# Reading a minibinder's interface with a Cupriavidus protein

The target is a carboxypeptidase regulatory-like domain-containing protein from Cupriavidus, and the binder is a 64-residue helical miniprotein. All structures and binding outcomes here are computed, and none has been checked by experiment.

Target sequence: MPAPKDADGVRYLTGGVGQDEAAYLRKASGDYSLRLTFTGSGGQYLAGVDMHIYDSRGRQRFAAVSDGPFLFVQLPPGRYRVVASADGKEREQTLVVPAKRGVSSTMRWTPAS

Starting design: SNESPEEVMARLYNEAYVEAGMEDDEDLIIEIMKKKYLKEYGESSEGEFESYLKVFKRKYLGEE

The two are predicted to dock like this:
């Protein structure tokens, strides 16, 4: 089962390849304030997503490559710019992470809309 | 289950951001947040929304 990791003082957990690993990550999800899921346009799970997270002052607070469709990150409350790249395609999204339980979000690589 | 007002507003902001087209159009995002809040909590909750919005904007949408 995947173990928690640290990127420059930011705790995170990534994985979810296969049903057992996905169930394990879902049980661990409450330990993290930002819970991201990565999907393609057909709803299929994606792995190997290159993730960068910037705070409201533009400082990079986190960077890692996902090991599966799930990436959980422990961040302080704040507004963040999330930049994710899969298969050479970049997605950018603003997210607010609240105190306590945090937030879950799905990033989907859709055709140009 | 037991979302705090801060958690509710963060959730609505994140949903509204996507619904607004993934762009930083704050006025549109807030308009969508308000519609979603009133749908979830009733039309009589407008005063509550405006109060929570003030706190939310100050904490998360303010600039240096």
């Amino acid at each position: 089962m995947p173990a928690p990791k640290d990127a420059d003082g930011v705790r995170y957990l990534t994985g979810g390849v296969g049903q057992d690993e996905a169930a394990y990550l879902r049980k661990a999800s409450g330990d993290y304030s930002l819970r991201l899921t990565f999907t393609g346009s057909g709803g299929q799970y994606l792995a190997g997503v290159d993730m960068h997270i910037y705070d409201s002052r533009g400082r990079q607070r986190f960077a890692a490559v996902s090991d599966g469709p799930f990436l959980f990150v422990q961040l302080p409350p704040g507004r963040y710019r999330v930049v994710a790249s899969a298969d050479g395609k970049e997605r950018e999204q603003t997210l607010v992470v609240p105190a306590k339980r945090g937030v879950s979000s799905t990033m989907r690589w859709t055709p140009a809309s | 289950s037991n979302e705090s007002p801060e958690e509710v507003m963060a959730r609505l902001y994140n949903e509204a951001y996507v619904e607004a087209g993934m762009e930083d159009d704050e006025d549109l995002i807030i308009e969508i947040m308000k519609k979603k809040y009133l749908k979830e909590y009733g039309e009589s909750s407008e005063g509550e929304f405006e109060s929570y919005l003030k706190v939310f904007k100050r904490k998360y949408l303010g600039e240096e």

The binder's first helix lies along a target strand and the loop that follows it. Near the loop, binder Glu6 and Glu7 rest against target Pro98 and hydrogen-bond to the backbone of Ala99 and Arg101, respectively. Along the strand, binder Asn14 hydrogen-bonds to the backbone of target Val96, whose side chain is surrounded by binder Ala10, Tyr13, Phe56 and Tyr60. Farther along, binder Tyr17, Met22 and Asp24 meet target Gln93 and Thr94.

Each mutant is built from the running best, initially this design, and compared with it. Mutations always refer to the binder.

## The helices facing the target strand

What does S1T/E7R/Y13E/E64P do? This mutant is predicted to bind much more weakly, and it cannot be placed reliably on the target. The binder's terminal residues had little contact to lose. However, E7R puts a positive charge beside target Arg101, and Y13E replaces a ring on target Val96 with a carboxylate. Either could be harmful, but their effects cannot be separated here.

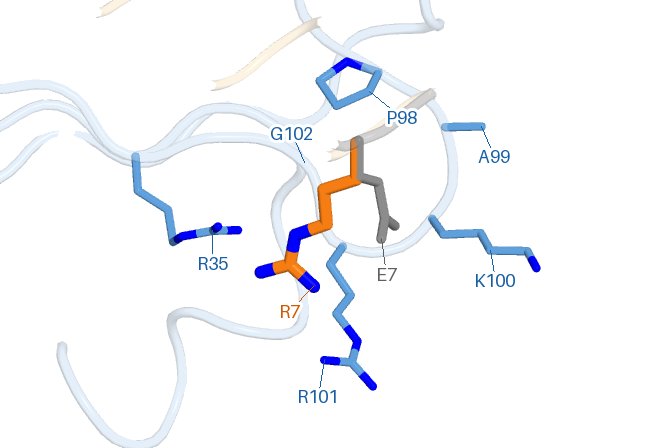
E7R, overlaid on the earlier design's pose, near target Pro98 and Arg101, with the old side chain gray, the new one orange and target residues blue. Throughout, dashed lines are the polar contacts of just the one model drawn; a bond that most other predictions lack is treated as absent in the text.

How does E6F/M22Q/F56L/L61F fare? Predicted binding is far weaker, with no dependable pose. Binder Phe6 cannot make the side-chain hydrogen bond that Glu6 offered target Ala99, and Leu56 has less surface than phenylalanine to lay on target Val96. The other mutations alter the binder's contact with target Gln93 and a marginal one with Arg79. No single culprit can be named.

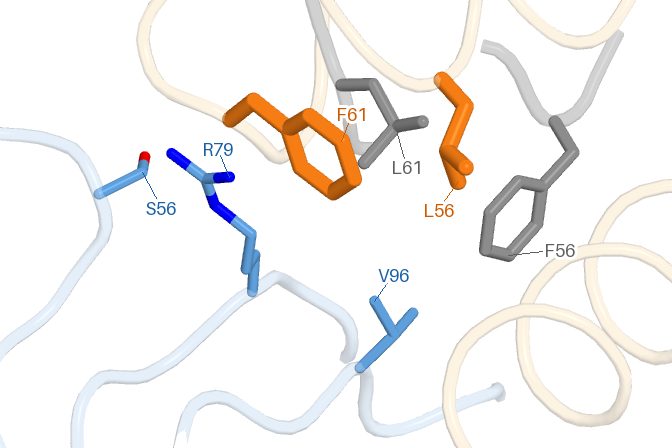
L61F and F56L with target Ser56, Arg79 and Val96.

What about Y13L alone, in the first helix? It is predicted to bind much more weakly, and its position on the target becomes uncertain. Binder Tyr13 lay against target Val96. Leucine is also hydrophobic, so the site probably needs something more specific, such as tyrosine's reach, flat ring or hydroxyl.

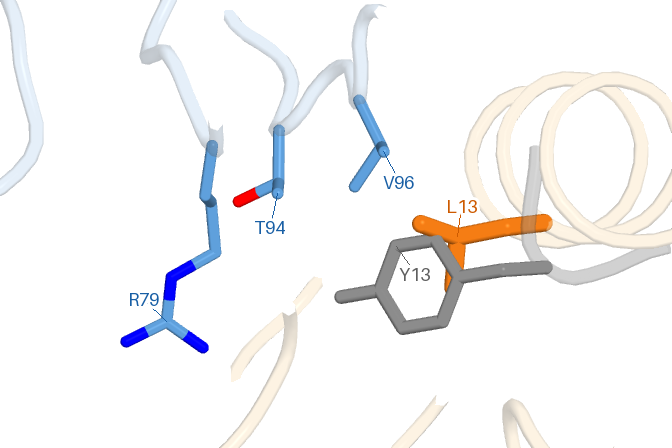
Y13L with target Arg79, Thr94 and Val96.

## Around the target's arginines

What follows from E26D, in the second helix? The mutant is predicted to bind more tightly and becomes the running best. Binder Glu26 had no lasting target contact, whereas Asp26 forms a salt bridge with target Arg79. That arginine also gains a hydrogen bond from binder Tyr13 and packing from Leu61, while losing its hydrogen bond to the backbone of Tyr60. Since the charge is unchanged, the shorter side chain probably places its carboxylate better.

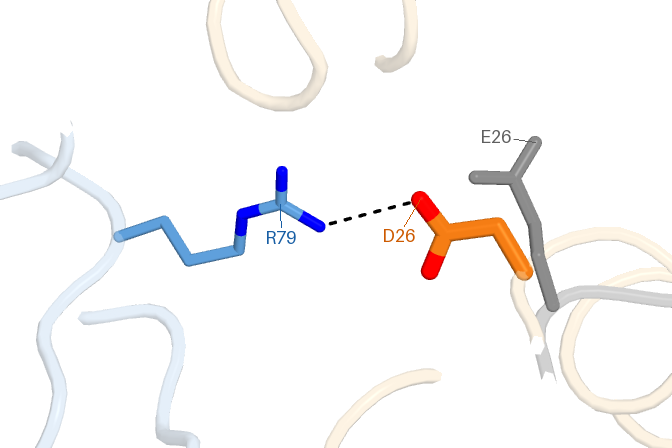
E26D beside target Arg79.

Does the same exchange matter near the N-terminus, as E3D? Predicted binding is essentially unchanged, and the mutation is not kept. Binder Glu3 only grazed target Arg101, and Asp3 forms a salt bridge with it. An exposed ion pair on a flexible loop may be worth little, because water competes for both charges.

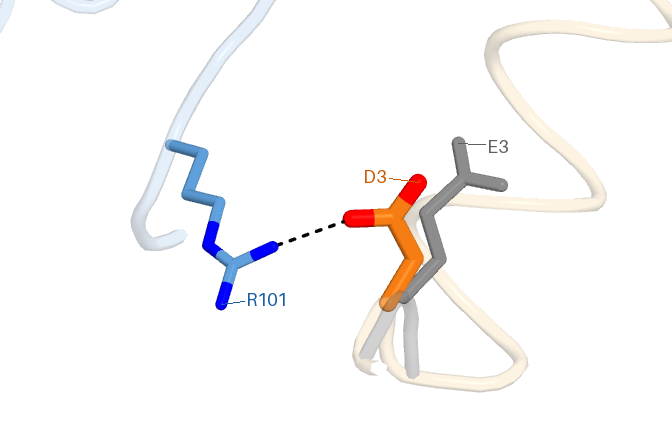
E3D beside target Arg101.

What is the effect of N2D/E7D/V18I/M22G? This mutant is predicted to bind far more weakly. Binder Asp7 still hydrogen-bonds to the backbone of target Arg101, but loses the salt bridge Glu7 makes with it in the running best, along with the packing on Pro98. Binder position 2 loses its backbone hydrogen bond to Arg101, and Gly22 gives up the contact with target Gln93. Binder Ile18 remains peripheral, and Glu3 gains some packing on Arg101. The losses plausibly add up, though none is isolated.

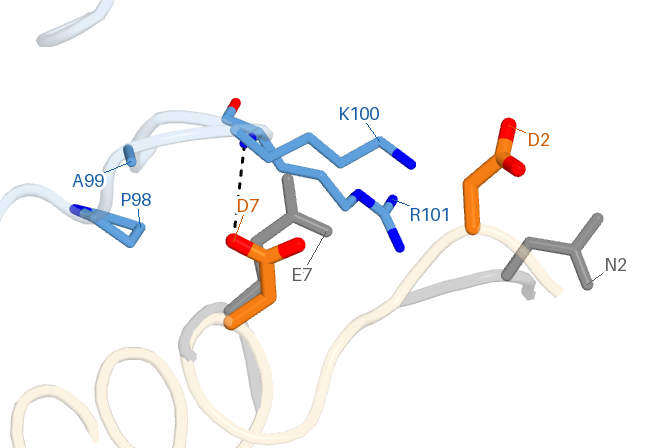
E7D and N2D with target Pro98, Ala99, Lys100 and Arg101.

## The third helix and the patch around Val96

What happens with Y60H, in the third helix? The mutant is expected to bind much more weakly, and no convincing complex emerges. Binder Tyr60 covered target Pro77, Gly78 and Val96. Histidine keeps an aromatic ring, but a smaller and more polar one that probably covers this nonpolar patch poorly.

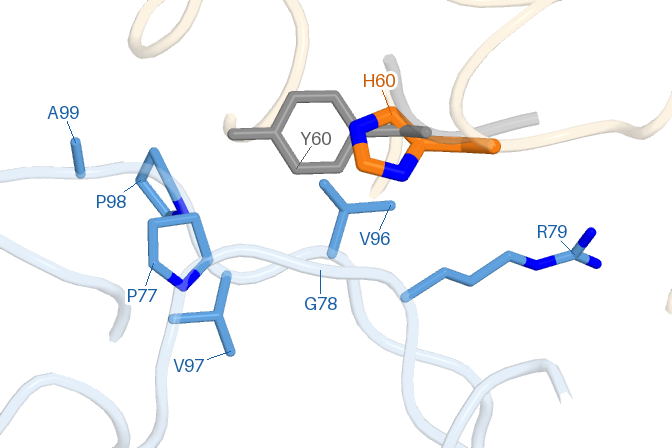
Y60H with target Pro77, Gly78, Val96 and neighboring residues.

How does E7Y/Y13E/N14M/Y60T compare? It is predicted to bind far more weakly and has no well-defined pose. The binder loses the acid paired with target Arg101, both tyrosines on Val96, and the Asn14 amide that bonded to Val96's backbone. With so much removed together, the result says little about any one position.

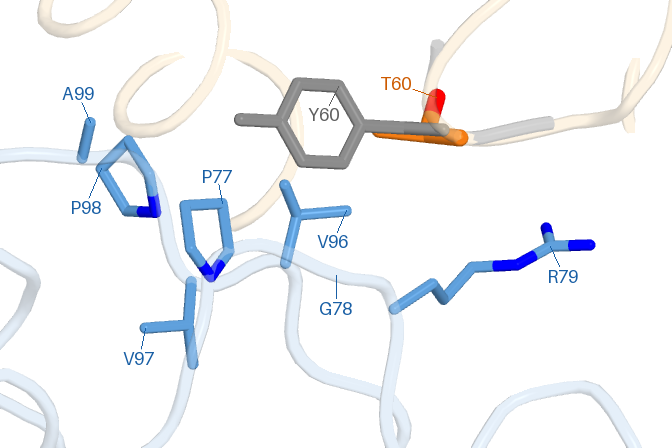
Y60T, overlaid on the earlier design's pose, with target Pro77, Gly78, Val96 and their neighbors.

And E43S, elsewhere in the third helix? Predicted binding stays about the same, so the running best stands. Neither glutamate nor serine at this position holds a contact with the target. Binder Asn14 picks up packing on target Val96, to no evident benefit.

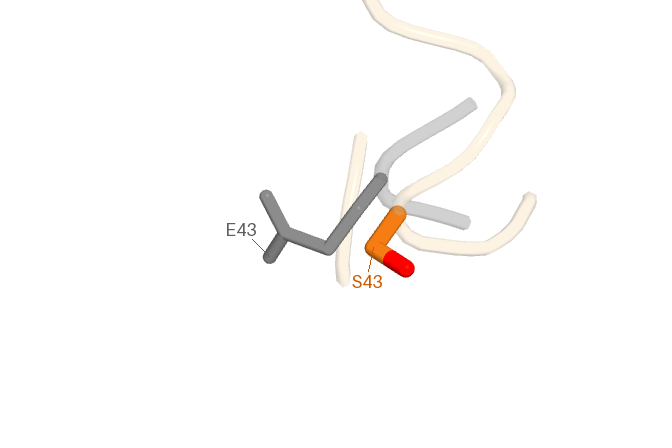
E43S, with no target residue close enough to be drawn.

## The first helix and the target loop

What does E7G do by itself? It is predicted to bind much more weakly. Binder Glu7 packed on target Pro98 and held Arg101 by both a salt bridge and a backbone hydrogen bond, while glycine merely brushes Pro98. Losing this grip is the likely cause, although glycine may also loosen the helix.

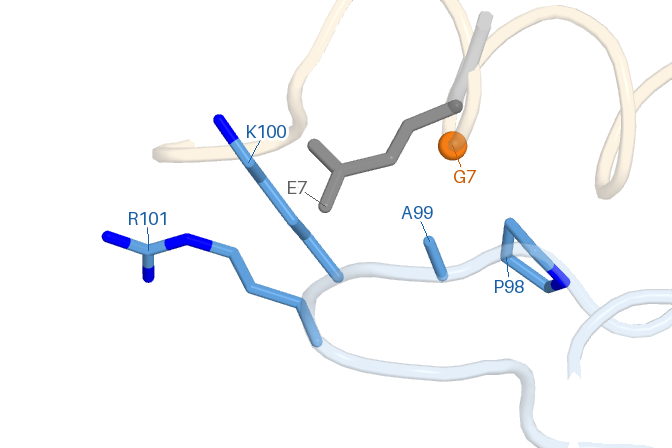
E7G with target Pro98, Ala99, Lys100 and Arg101.

What if the mutant is E7G/Y13L/N14S/F56E? Again, predicted binding is far weaker, and no pose can be trusted. E7G and Y13L were each damaging alone, which could be explanation enough. Binder Ser14 may also be too short to reach the backbone of target Val96, and Glu56 brings a charge to that residue's nonpolar side chain, but neither effect is shown separately.

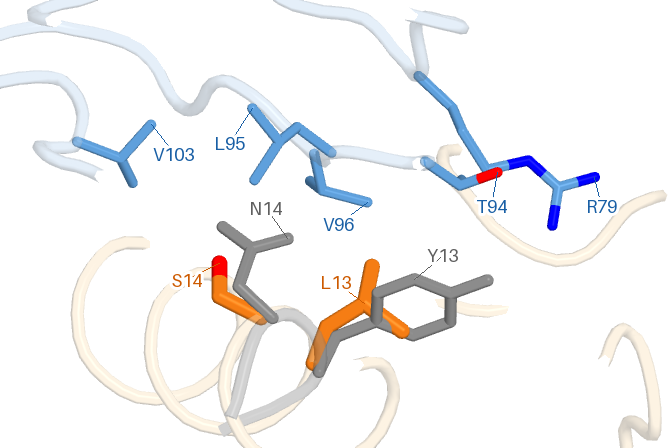
N14S and Y13L, overlaid on the earlier design's pose, with target Arg79, Thr94, Leu95, Val96 and Val103.

## The rim and the binder's body

What comes of E3D/E23I/L38E/E43S? This mutant is predicted to bind more tightly and becomes the running best, with all four mutations carried forward. Binder Asp3 forms a salt bridge with target Arg101, and Asn14 gains packing on target Val96. Yet these same contacts appeared with E3D alone and E43S alone, respectively, without helping. Binder positions 23, 38 and 43 make no steady target contact before or after. The gain may come from E23I, L38E or the combination, and the contacts do not explain it.

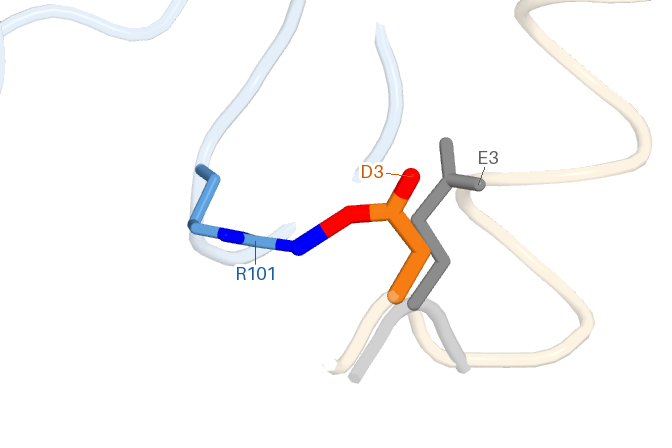
E3D beside target Arg101.

## Helix 3, helix 1 and the adjoining loops

How does Y60Q fare? It is predicted to bind much more weakly, with no reliable placement. Glutamine can hydrogen-bond, but lacks the broad ring that binder Tyr60 laid over target Pro77, Gly78 and Val96. Together with the histidine result, this suggests that a polar group cannot stand in for that surface.

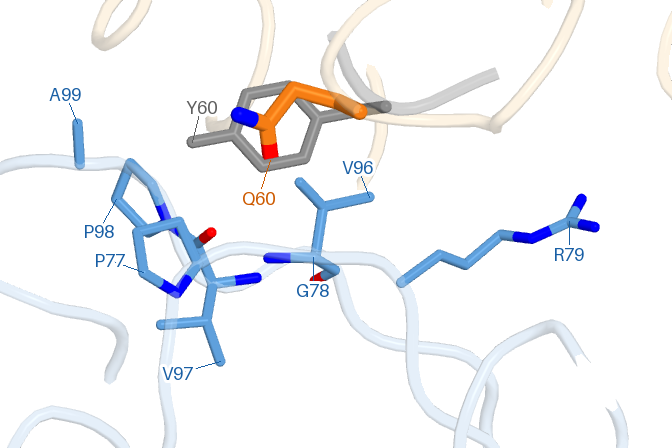
Y60Q with target Pro77, Gly78, Val96 and neighboring residues.

What about N2E/D24Y/Y60R/L61Q? Predicted binding is far weaker, and the pose is unresolved. D24Y removes the acid that, in the running best, pairs with target Arg81 and hydrogen-bonds to Thr94. Y60R trades the ring for a positive charge near target Arg79, and L61Q makes a residue that packed on that arginine polar. Binder Asn2 had only a glancing contact with target Arg101. The blame cannot be divided among them.

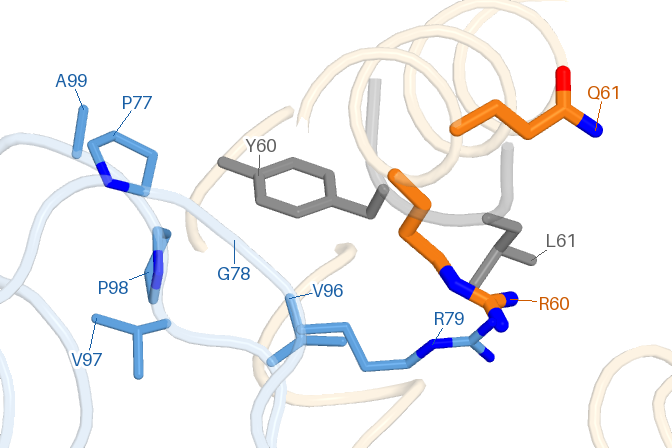
Y60R and L61Q, overlaid on the earlier design's pose, with target Pro77, Gly78, Arg79, Val96 and their neighbors.

What does M9L, in the first helix, change? The mutant is predicted to bind more tightly and becomes the running best. Neither residue at position 9 keeps a contact with the target. However, binder Glu7 gains hydrogen bonds to the backbone of target Ala99 and Lys100, while binder Ala10 loses its packing on target Val96. Leucine may settle the helix slightly differently, fitting Glu7 more closely into the loop.

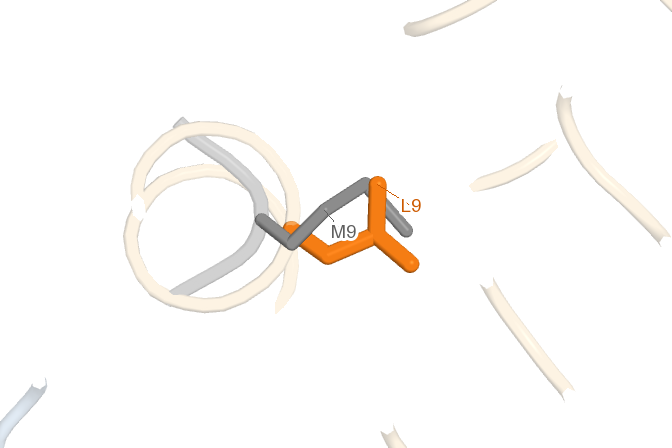
M9L, with no target residue close enough to be drawn.

What is the outcome of D3Q/E7M/Y17L/Y60M? It is predicted to bind much more weakly, without a credible pose, and is discarded. Binder Gln3 cannot form the salt bridge with target Arg101, and Met7 lacks the carboxylate that bonded to the loop's backbone. Leu17 lacks the hydroxyl for a hydrogen bond to the backbone of target Thr94, and Met60 has no ring to cover Pro77, Gly78 and Val96. Any of these could contribute.

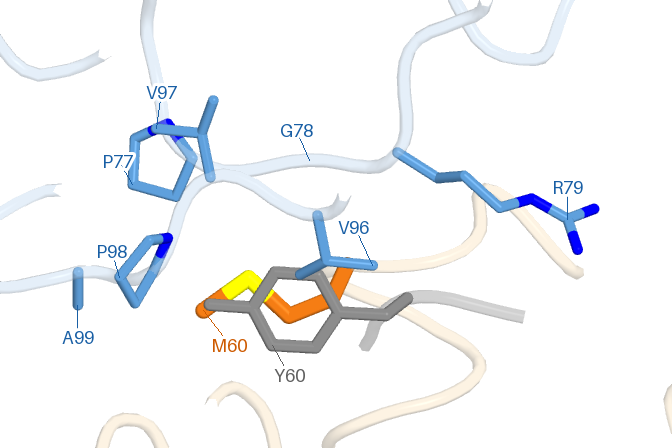
Y60M with target Pro77, Gly78, Val96 and neighboring residues.

## The whole interface

The best design overall carries E3D/M9L/E23I/E26D/L38E/E43S. It is predicted to bind much more tightly than the starting design, with a confidently modelled interface.

Final design: SNDSPEEVLARLYNEAYVEAGMIDDDDLIIEIMKKKYEKEYGSSSEGEFESYLKVFKRKYLGEE

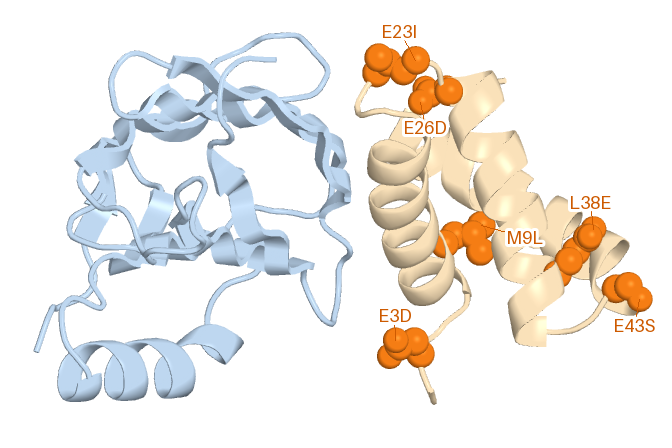
The final complex, with the target pale blue, the binder pale orange and side chains that differ from the start as orange spheres.

The predictions favor a binder that surrounds target Val96 with aromatic side chains. Tyrosine at binder positions 13 and 60 has the clearest support, since leucine at 13 and histidine or glutamine at 60 each sharply weaken predicted binding. Binder Phe56 completes this cluster, while Asn14 and Tyr17 hydrogen-bond to the target strand's backbone, though these three were only changed alongside other residues.

Around that center, the predictions favor acids of the right length: glutamate at binder position 7 for the target's Ala99–Arg101 backbone, and aspartate at 26 for Arg79. Binder Asp24 and Asp3 pair with target Arg81 and Arg101, but the value of Asp24 is not isolated, and Asp3 alone makes no appreciable difference. Leucine at binder position 9 is favored too, apparently indirectly.

The changes to avoid are those that replace the rings around target Val96 or strip away the side chain of binder Glu7. Positive charges beside the target's arginines are probably also best avoided.